A largely greasy, aromatic patch with charges around its rim poses a double problem: a binder has to bury apolar side chains against the rings and still find partners for the polar groups close by. The target here is the hydrogenase maturation factor HypA from an Actinomycetes bacterium, a protein that helps deliver nickel to hydrogenases. The binder is a 63-residue minibinder. Structures and binding effects alike are computed, the effects by scoring interfaces that a model generated; nothing here is measured.

Target sequence: MHEYSITCSIIKILNDLIKKHKIKKIKKINFDISPLAHIEPQSIEFYYDFLTKSSKVLKDASLKFRKDKIKIECSICGKSFKSENIVSNCVYCSGNKLRIINSDDIKIMSIET

The site combines target helix residues Tyr4, Cys8, Phe46, Tyr47, Phe50 and Leu51 with polar Ser5, Asn15, Gln42 and Ser43. Target acids Glu3 and Glu40 and the base Lys53 add charge. Each round tests its mutations on the best design so far, the parent.

Starting binder: NPFPPPGGRPTRAQKAILIELMELLIRKIEEVIAREGTGSPEAQRKIRFYLRNLAEARYEYQQ

Predicted complex (target, then binder):
Amino acid sequence: MHEYSITCSIIKILNDLIKKHKIKKIKKINFDISPLAHIEPQSIEFYYDFLTKSSKVLKDASLKFRKDKIKIECSICGKSFKSENIVSNCVYCSGNKLRIINSDDIKIMSIET
Amino acid sequence: NPFPPPGGRPTRAQKAILIELMELLIRKIEEVIAREGTGSPEAQRKIRFYLRNLAEARYEYQQ
Repeated sequence: MHEYSITCSIIKILNDLIKKHKIKKIKKINFDISPLAHIEPQSIEFYYDFLTKSSKVLKDASLKFRKDKIKIECSICGKSFKSENIVSNCVYCSGNKLRIINSDDIKIMSIET
Repeated sequence: NPFPPPGGRPTRAQKAILIELMELLIRKIEEVIAREGTGSPEAQRKIRFYLRNLAEARYEYQQ
């Protein structure tokens, strides 16, 4: 996925939120990055600064990035759980038919104004 | 379902922005070379970062 395009999408979301909530300034944006995403935070920051240099609301916001935990679904019992690491067995039923269900994207988790 | 990322071809206005971005990336590479040279691992890492983003901007421009 092209990081320029991702950043454009993020800014579109932020502009929609600014309009909807009449936000005057965004100071901080917290992102979650999927463990499956191939996204470099430095590229997102670079493109954000470039694309927002003329925006009084968005300029100079602090961008923070957190890597999300692995989300796992068990096909035997149907339950889901999060893990720091890949595991072999379900934490609920000990079954061994597991799949990773994370998307491969980046998400806005919170905004401080 | 959340909205998809932006896709499709760049507009004339977006192409103008991509030109500015490519020019900035070239200047950043020149600044690293002038200040730090090309020999240190840190300088090489910065140059690779800018070159990768330059290649991506050029690809997007040509769509």

The binder has a proline-rich N-terminal loop followed by two helices. The model does not place this first parent reliably on the target, so its contacts cannot be read.

The first round makes two loop mutations, F3P and P6S. Our calculations indicate that the pair is neutral toward complex formation with the target, and the parent stays. F3P removes an aromatic ring, while P6S swaps a rigid ring for a small hydroxyl. Neither the old pose nor the new one is trustworthy, so the contacts offer no explanation.

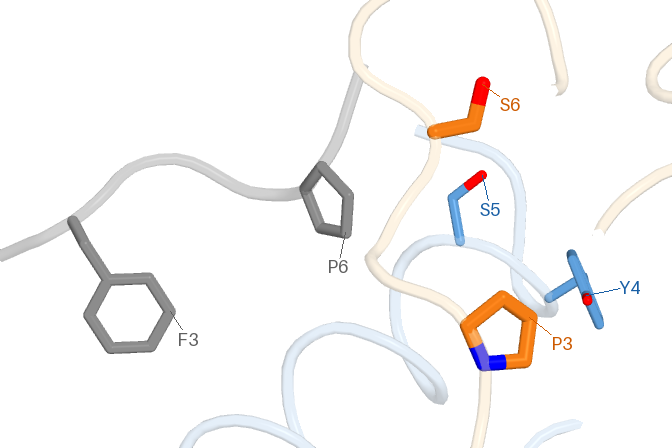
F3P and P6S in close-up, the old binder laid onto the new pose, with old side chains gray, new ones orange and the target's Tyr4 and Ser5 blue. The close-ups each come from a single predicted structure, whose polar contacts are dashed; only those that persist from model to model count as bonds in the text.

Next comes Q14E, near the start of the binder's first helix. It likely makes the binder, relative to the parent, neither tighter nor looser, and it is not kept. The mutation turns a neutral amide into a negative carboxylate of similar size. With no reliable placement before or after, all that can be said is that the added charge brings no predicted gain.

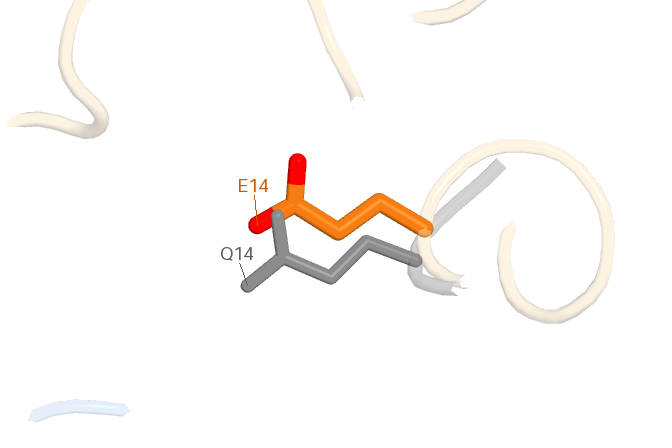
Q14E in close-up, with no target residue near enough to be drawn.

N53D makes the same kind of exchange in the middle of the binder's second helix. Predicted annotation for N53D: affinity-reducing. The parent is retained. Both poses are uncertain, but a new negative charge may be unwelcome on a target surface that already carries Glu3 and Glu40.

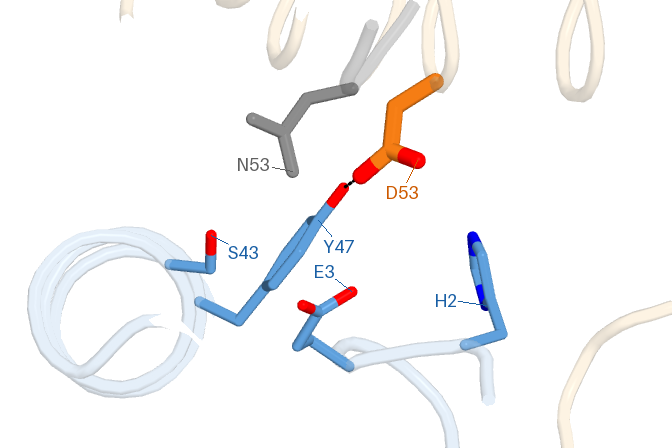
N53D in close-up, with the target's His2, Glu3, Ser43 and Tyr47.

F49W enlarges an aromatic side chain one helical turn earlier, also in the second helix. Our calculations indicate that it is neutral toward complex formation with the target, so Phe49 stays. Trp49 does gain a readable position: it hydrogen-bonds to the target's Ser43 and lies against Ser43 and Phe46. The parent's Phe49 cannot be placed for comparison. One aromatic group may simply do about as well as another here.

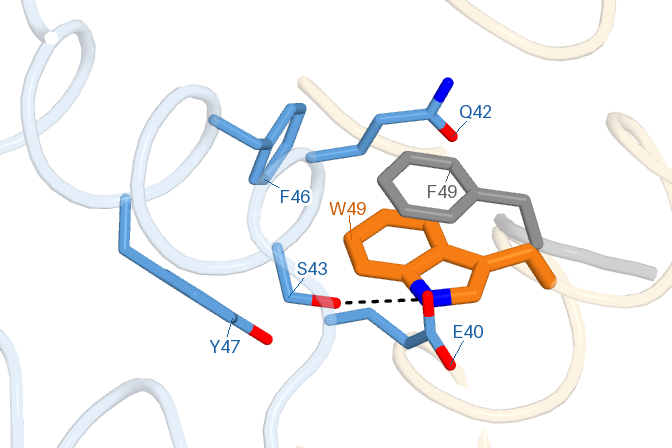
F49W in close-up, with the target's Glu40, Gln42, Ser43, Phe46 and Tyr47.

The next round pairs P5Q in the loop with L21Y in the middle of the first helix. Together they likely make the binder, relative to the parent, a looser binder, and neither is carried forward. P5Q brings in a flexible polar side chain; L21Y replaces a compact aliphatic one with a larger ring bearing a hydroxyl. The poses are unreliable on both sides, and the pairing hides which mutation does the harm.

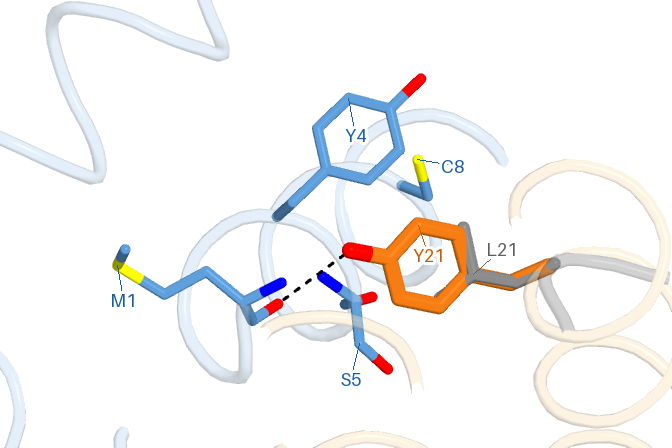
L21Y in close-up, the old binder laid onto the new pose, with the target's Met1, Tyr4, Ser5 and Cys8.

L21R then tests position 21 alone. Predicted annotation for L21R: affinity-reducing. Leu21 remains in the parent. No contact can be trusted before or after, but the mutation replaces an apolar side chain with a long, positively charged one. That would be costly if this face of the helix meets the target's aromatic residues.

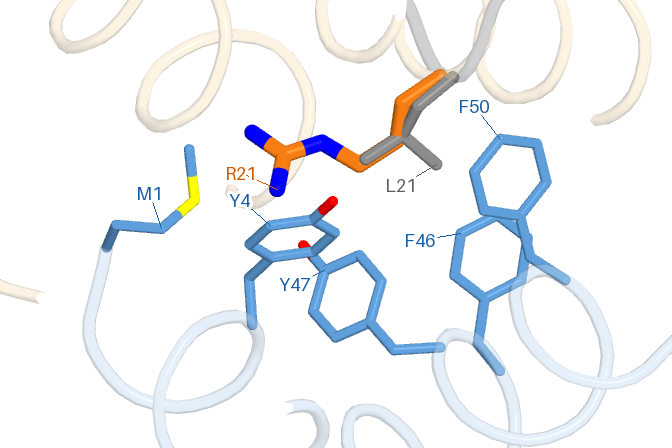
L21R in close-up, with the target's Met1, Tyr4, Phe46, Tyr47 and Phe50.

P6H and L24M come together, one in the loop and one in the first helix. Our calculations indicate that the pair disfavors complex formation with the target, and the parent is unchanged. P6H adds a polar aromatic ring, whereas L24M keeps the side chain apolar but makes it more flexible. Without a dependable pose or a separate test of either, the loss cannot be assigned.

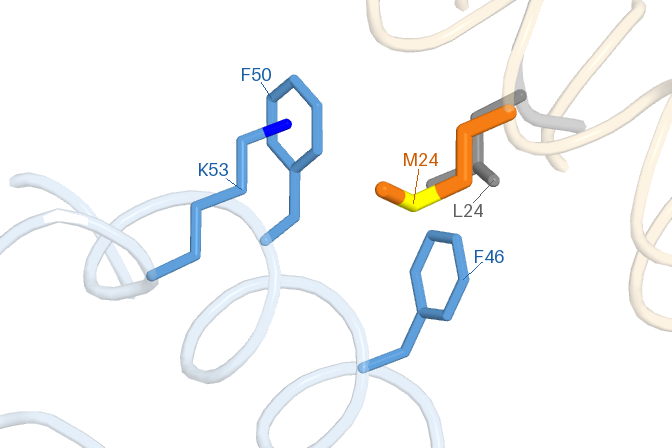
L24M in close-up, with the target's Phe46, Phe50 and Lys53.

P6S is now tried without its earlier partner. It likely makes the binder, relative to the parent, neither tighter nor looser, and Pro6 stays for now. Ser6 finds no lasting partner on the target in the model, which fits a mutation of little consequence in this parent.

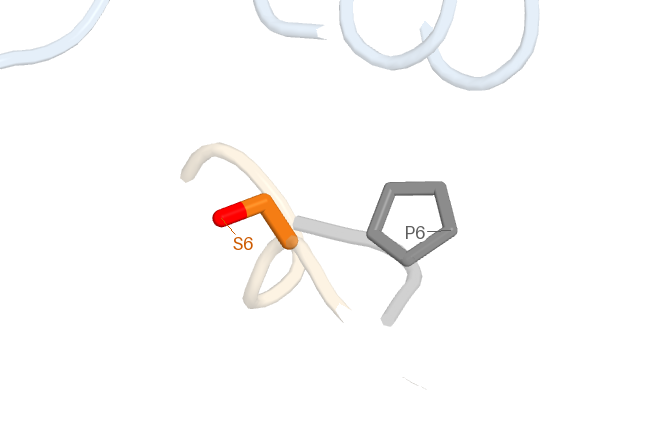
P6S in close-up, the old binder laid onto the new pose, with no target residue near enough to be drawn.

I17Y, early in the first helix, is combined with N53S in the second. Predicted annotation for I17Y with N53S: affinity-reducing. Both are dropped. The first replaces a branched aliphatic side chain with a bulky phenol; the second shortens an amide to a small hydroxyl. Neither side chain can be placed with confidence, so the cause stays open.

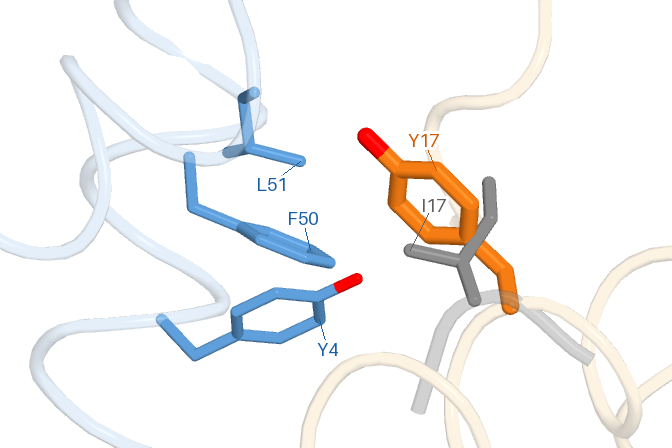
I17Y in close-up, with the target's Tyr4, Phe50 and Leu51.

A57V adds a little apolar bulk toward the end of the second helix. Our calculations indicate that it strongly favors complex formation with the target, and Val57 enters the parent. The old Ala57 has no dependable position, whereas Val57 sits against the target's Tyr47. A larger aliphatic surface beside an aromatic ring plausibly helps, though one contact hardly accounts for so large a predicted gain.

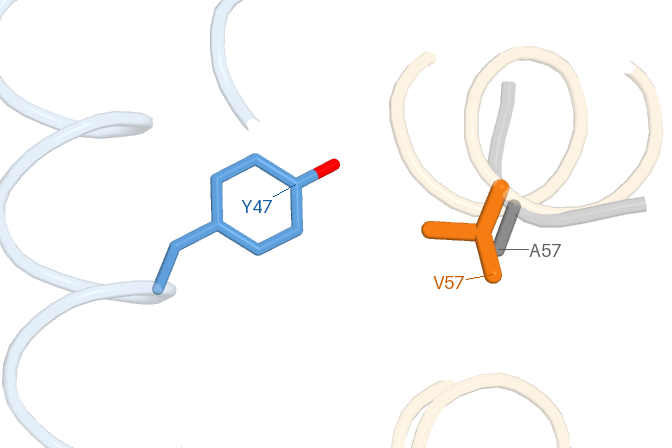
A57V in close-up, with the target's Tyr47.

F3P and P6S return together, this time in the Val57 parent. They likely make the binder, relative to the parent, a tighter binder, and both are carried forward. In the parent, Phe3 and Pro6 hold no lasting contact with the target. Now Pro3 touches the target's Cys8 and Ser6 touches its Ser5, while binder Glu56 loses a hydrogen bond to the backbone of target Tyr4. The new loop contacts may outweigh that loss, but the credit belongs to the pair. The same pair is neutral in the starting design, so its value appears to depend on context.

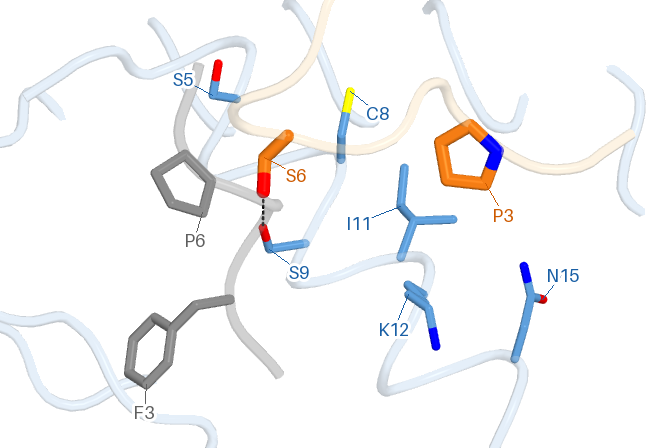
F3P and P6S in close-up, the old binder laid onto the new pose, with the target's Ser5, Cys8, Ser9, Ile11, Lys12 and Asn15.

L25N places an amide in the first helix where the parent has an aliphatic side chain. Predicted annotation for L25N: strongly affinity-reducing. Leu25 stays. Both Leu25 and Asn25 touch the target's Phe46, so the contact survives while its character changes: a polar group is probably a poor match for that ring. Elsewhere, Pro3 loses Cys8, Phe49 loses Glu40, and Arg52 loses its salt bridge with Glu40. Tyr50 gains Phe46, and Glu56 gains a hydrogen bond to Tyr47.

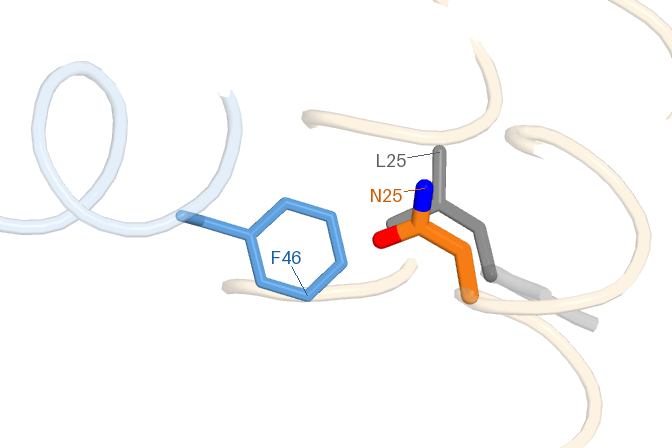
L25N in close-up, with the target's Phe46.

L21Q and F49R alter both helices at once. Our calculations indicate that the pair strongly disfavors complex formation with the target, and the parent stands. Its Leu21 nestles among the target's Tyr4, Tyr47 and Phe50, and its Phe49 covers Glu40, Gln42 and Ser43. With Gln21 and Arg49 the model no longer gives a reliable placement. Exchanging two apolar side chains for polar ones probably weakens the greasy contact, but the share of each is unknown.

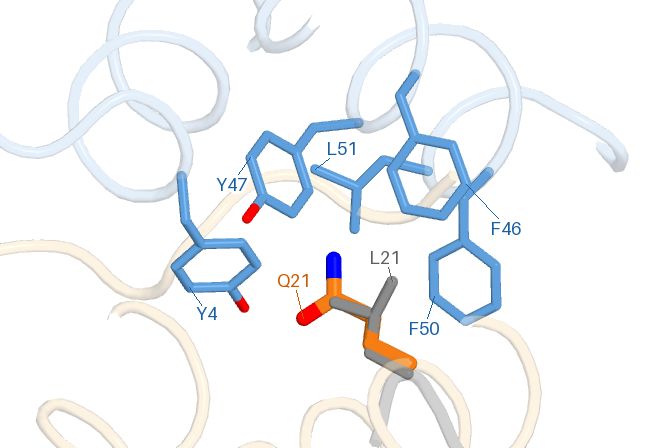
L21Q in close-up, the variant laid onto the earlier design's pose, with the target's Tyr4, Phe46, Tyr47, Phe50 and Leu51.

N53L returns to the middle of the second helix. It likely makes the binder, relative to the parent, a tighter binder, and Leu53 is carried forward. Asn53 hydrogen-bonds to the target's Ser43 and Tyr47 and also rests on Tyr47. Leu53 gives up those hydrogen bonds but covers Ser43, Phe46 and Tyr47, so added apolar contact may repay the polar loss. Tyr50 gains Phe46, and Glu56 gains Met1 and a hydrogen bond to the backbone of His2. The Pro3, Phe49 and Arg52 contacts lost with L25N vanish here too, so their loss alone does not decide an outcome.

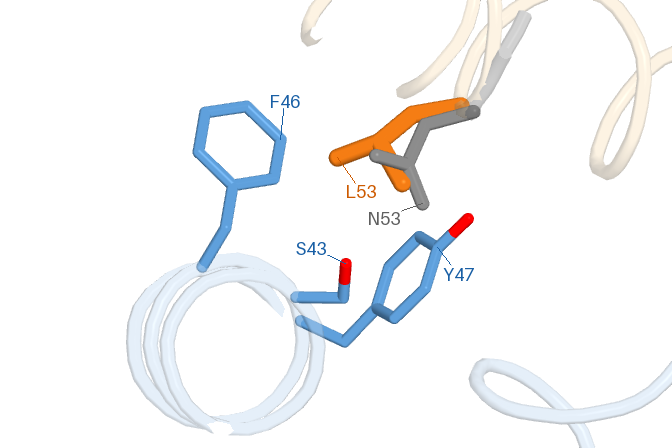
N53L in close-up, with the target's Ser43, Phe46 and Tyr47.

P10R puts a long, positively charged side chain in the loop just before the first helix. Predicted annotation for P10R: affinity-neutral. Pro10 stays. Neither residue holds a lasting contact with the target, which fits the flat result, even though Glu56 loses a hydrogen bond to the backbone of Tyr4.

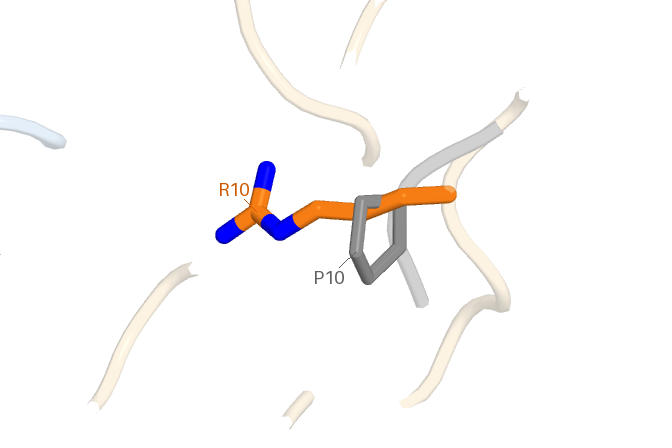
P10R in close-up, with no target residue near enough to be drawn.

L53Y swaps the newly installed leucine for a larger aromatic side chain with a hydroxyl. Our calculations indicate that it strongly disfavors complex formation with the target, and Leu53 remains. Leu53 covers Ser43, Phe46 and Tyr47; Tyr53 has no dependable pose. The extra size may not fit, though without a trusted placement this is only a guess.

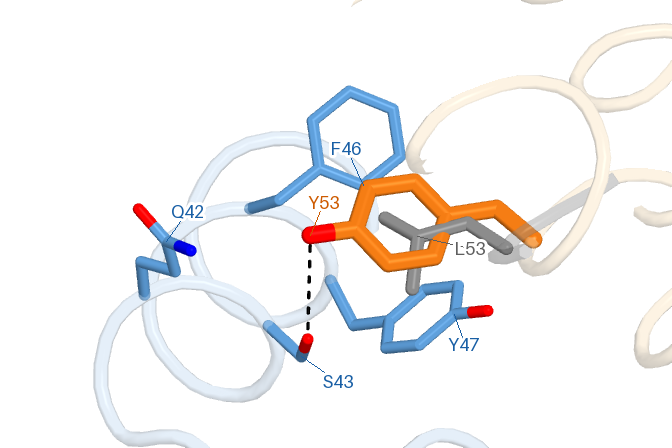
L53Y in close-up, with the target's Gln42, Ser43, Phe46 and Tyr47.

The best design overall is therefore the parent from the N53L round, carrying F3P, P6S, N53L and A57V. It is predicted to bind far better than the starting binder, and its modelled interface is confident.

Final binder: NPPPPSGGRPTRAQKAILIELMELLIRKIEEVIAREGTGSPEAQRKIRFYLRLLAEVRYEYQQ

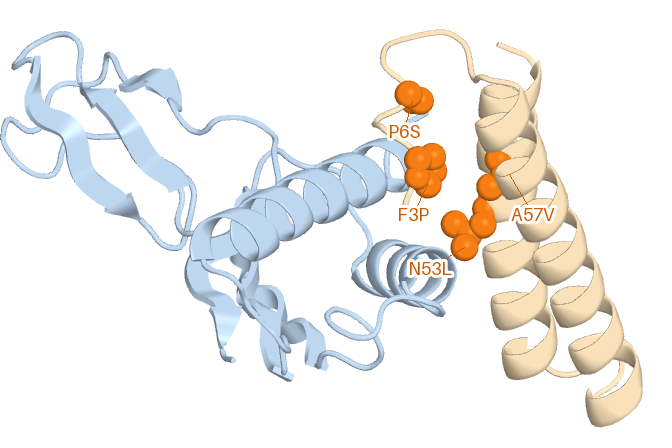
The whole final complex, target pale blue and binder pale orange, with the side chains that differ from the start as orange spheres.

What this target wants, as far as the predictions go, is an apolar ridge along both binder helices. In the first helix, Ile17, Leu18, Leu21, Leu24 and Leu25 meet the target's Tyr4, Phe46, Tyr47 and Phe50. The predictions favor leucine at 21, where arginine alone is worse and tyrosine and glutamine fare badly in combinations, and at 25, where asparagine is much worse. The cases for Ile17 and Leu24 are weaker, because their variants were tested only alongside other mutations.

In the second helix, position 53 favors a mid-sized aliphatic side chain: leucine beats asparagine, aspartate is worse than asparagine, and tyrosine is far worse than leucine. Serine there is tested only alongside I17Y. Position 57 favors valine over alanine, against Tyr47. Position 49 accepts phenylalanine or tryptophan, while arginine there is suspect but never isolated.

Charge seems to belong at the edges. In the final model, binder Glu20 pairs with target Lys53 and binder Arg52 with target Glu3. Binder Glu56 hydrogen-bonds to Tyr47 and to the backbone of His2, Glu3 and Tyr4, although it also lies near the like-charged Glu3. None of these three is tested by mutation. In the loop, proline at 3 and serine at 6 are favored as a pair once Val57 is present, while changes at 10 and 14 appear to matter little. The main thing to avoid is a polar or charged side chain where a leucine faces the target's aromatic rings.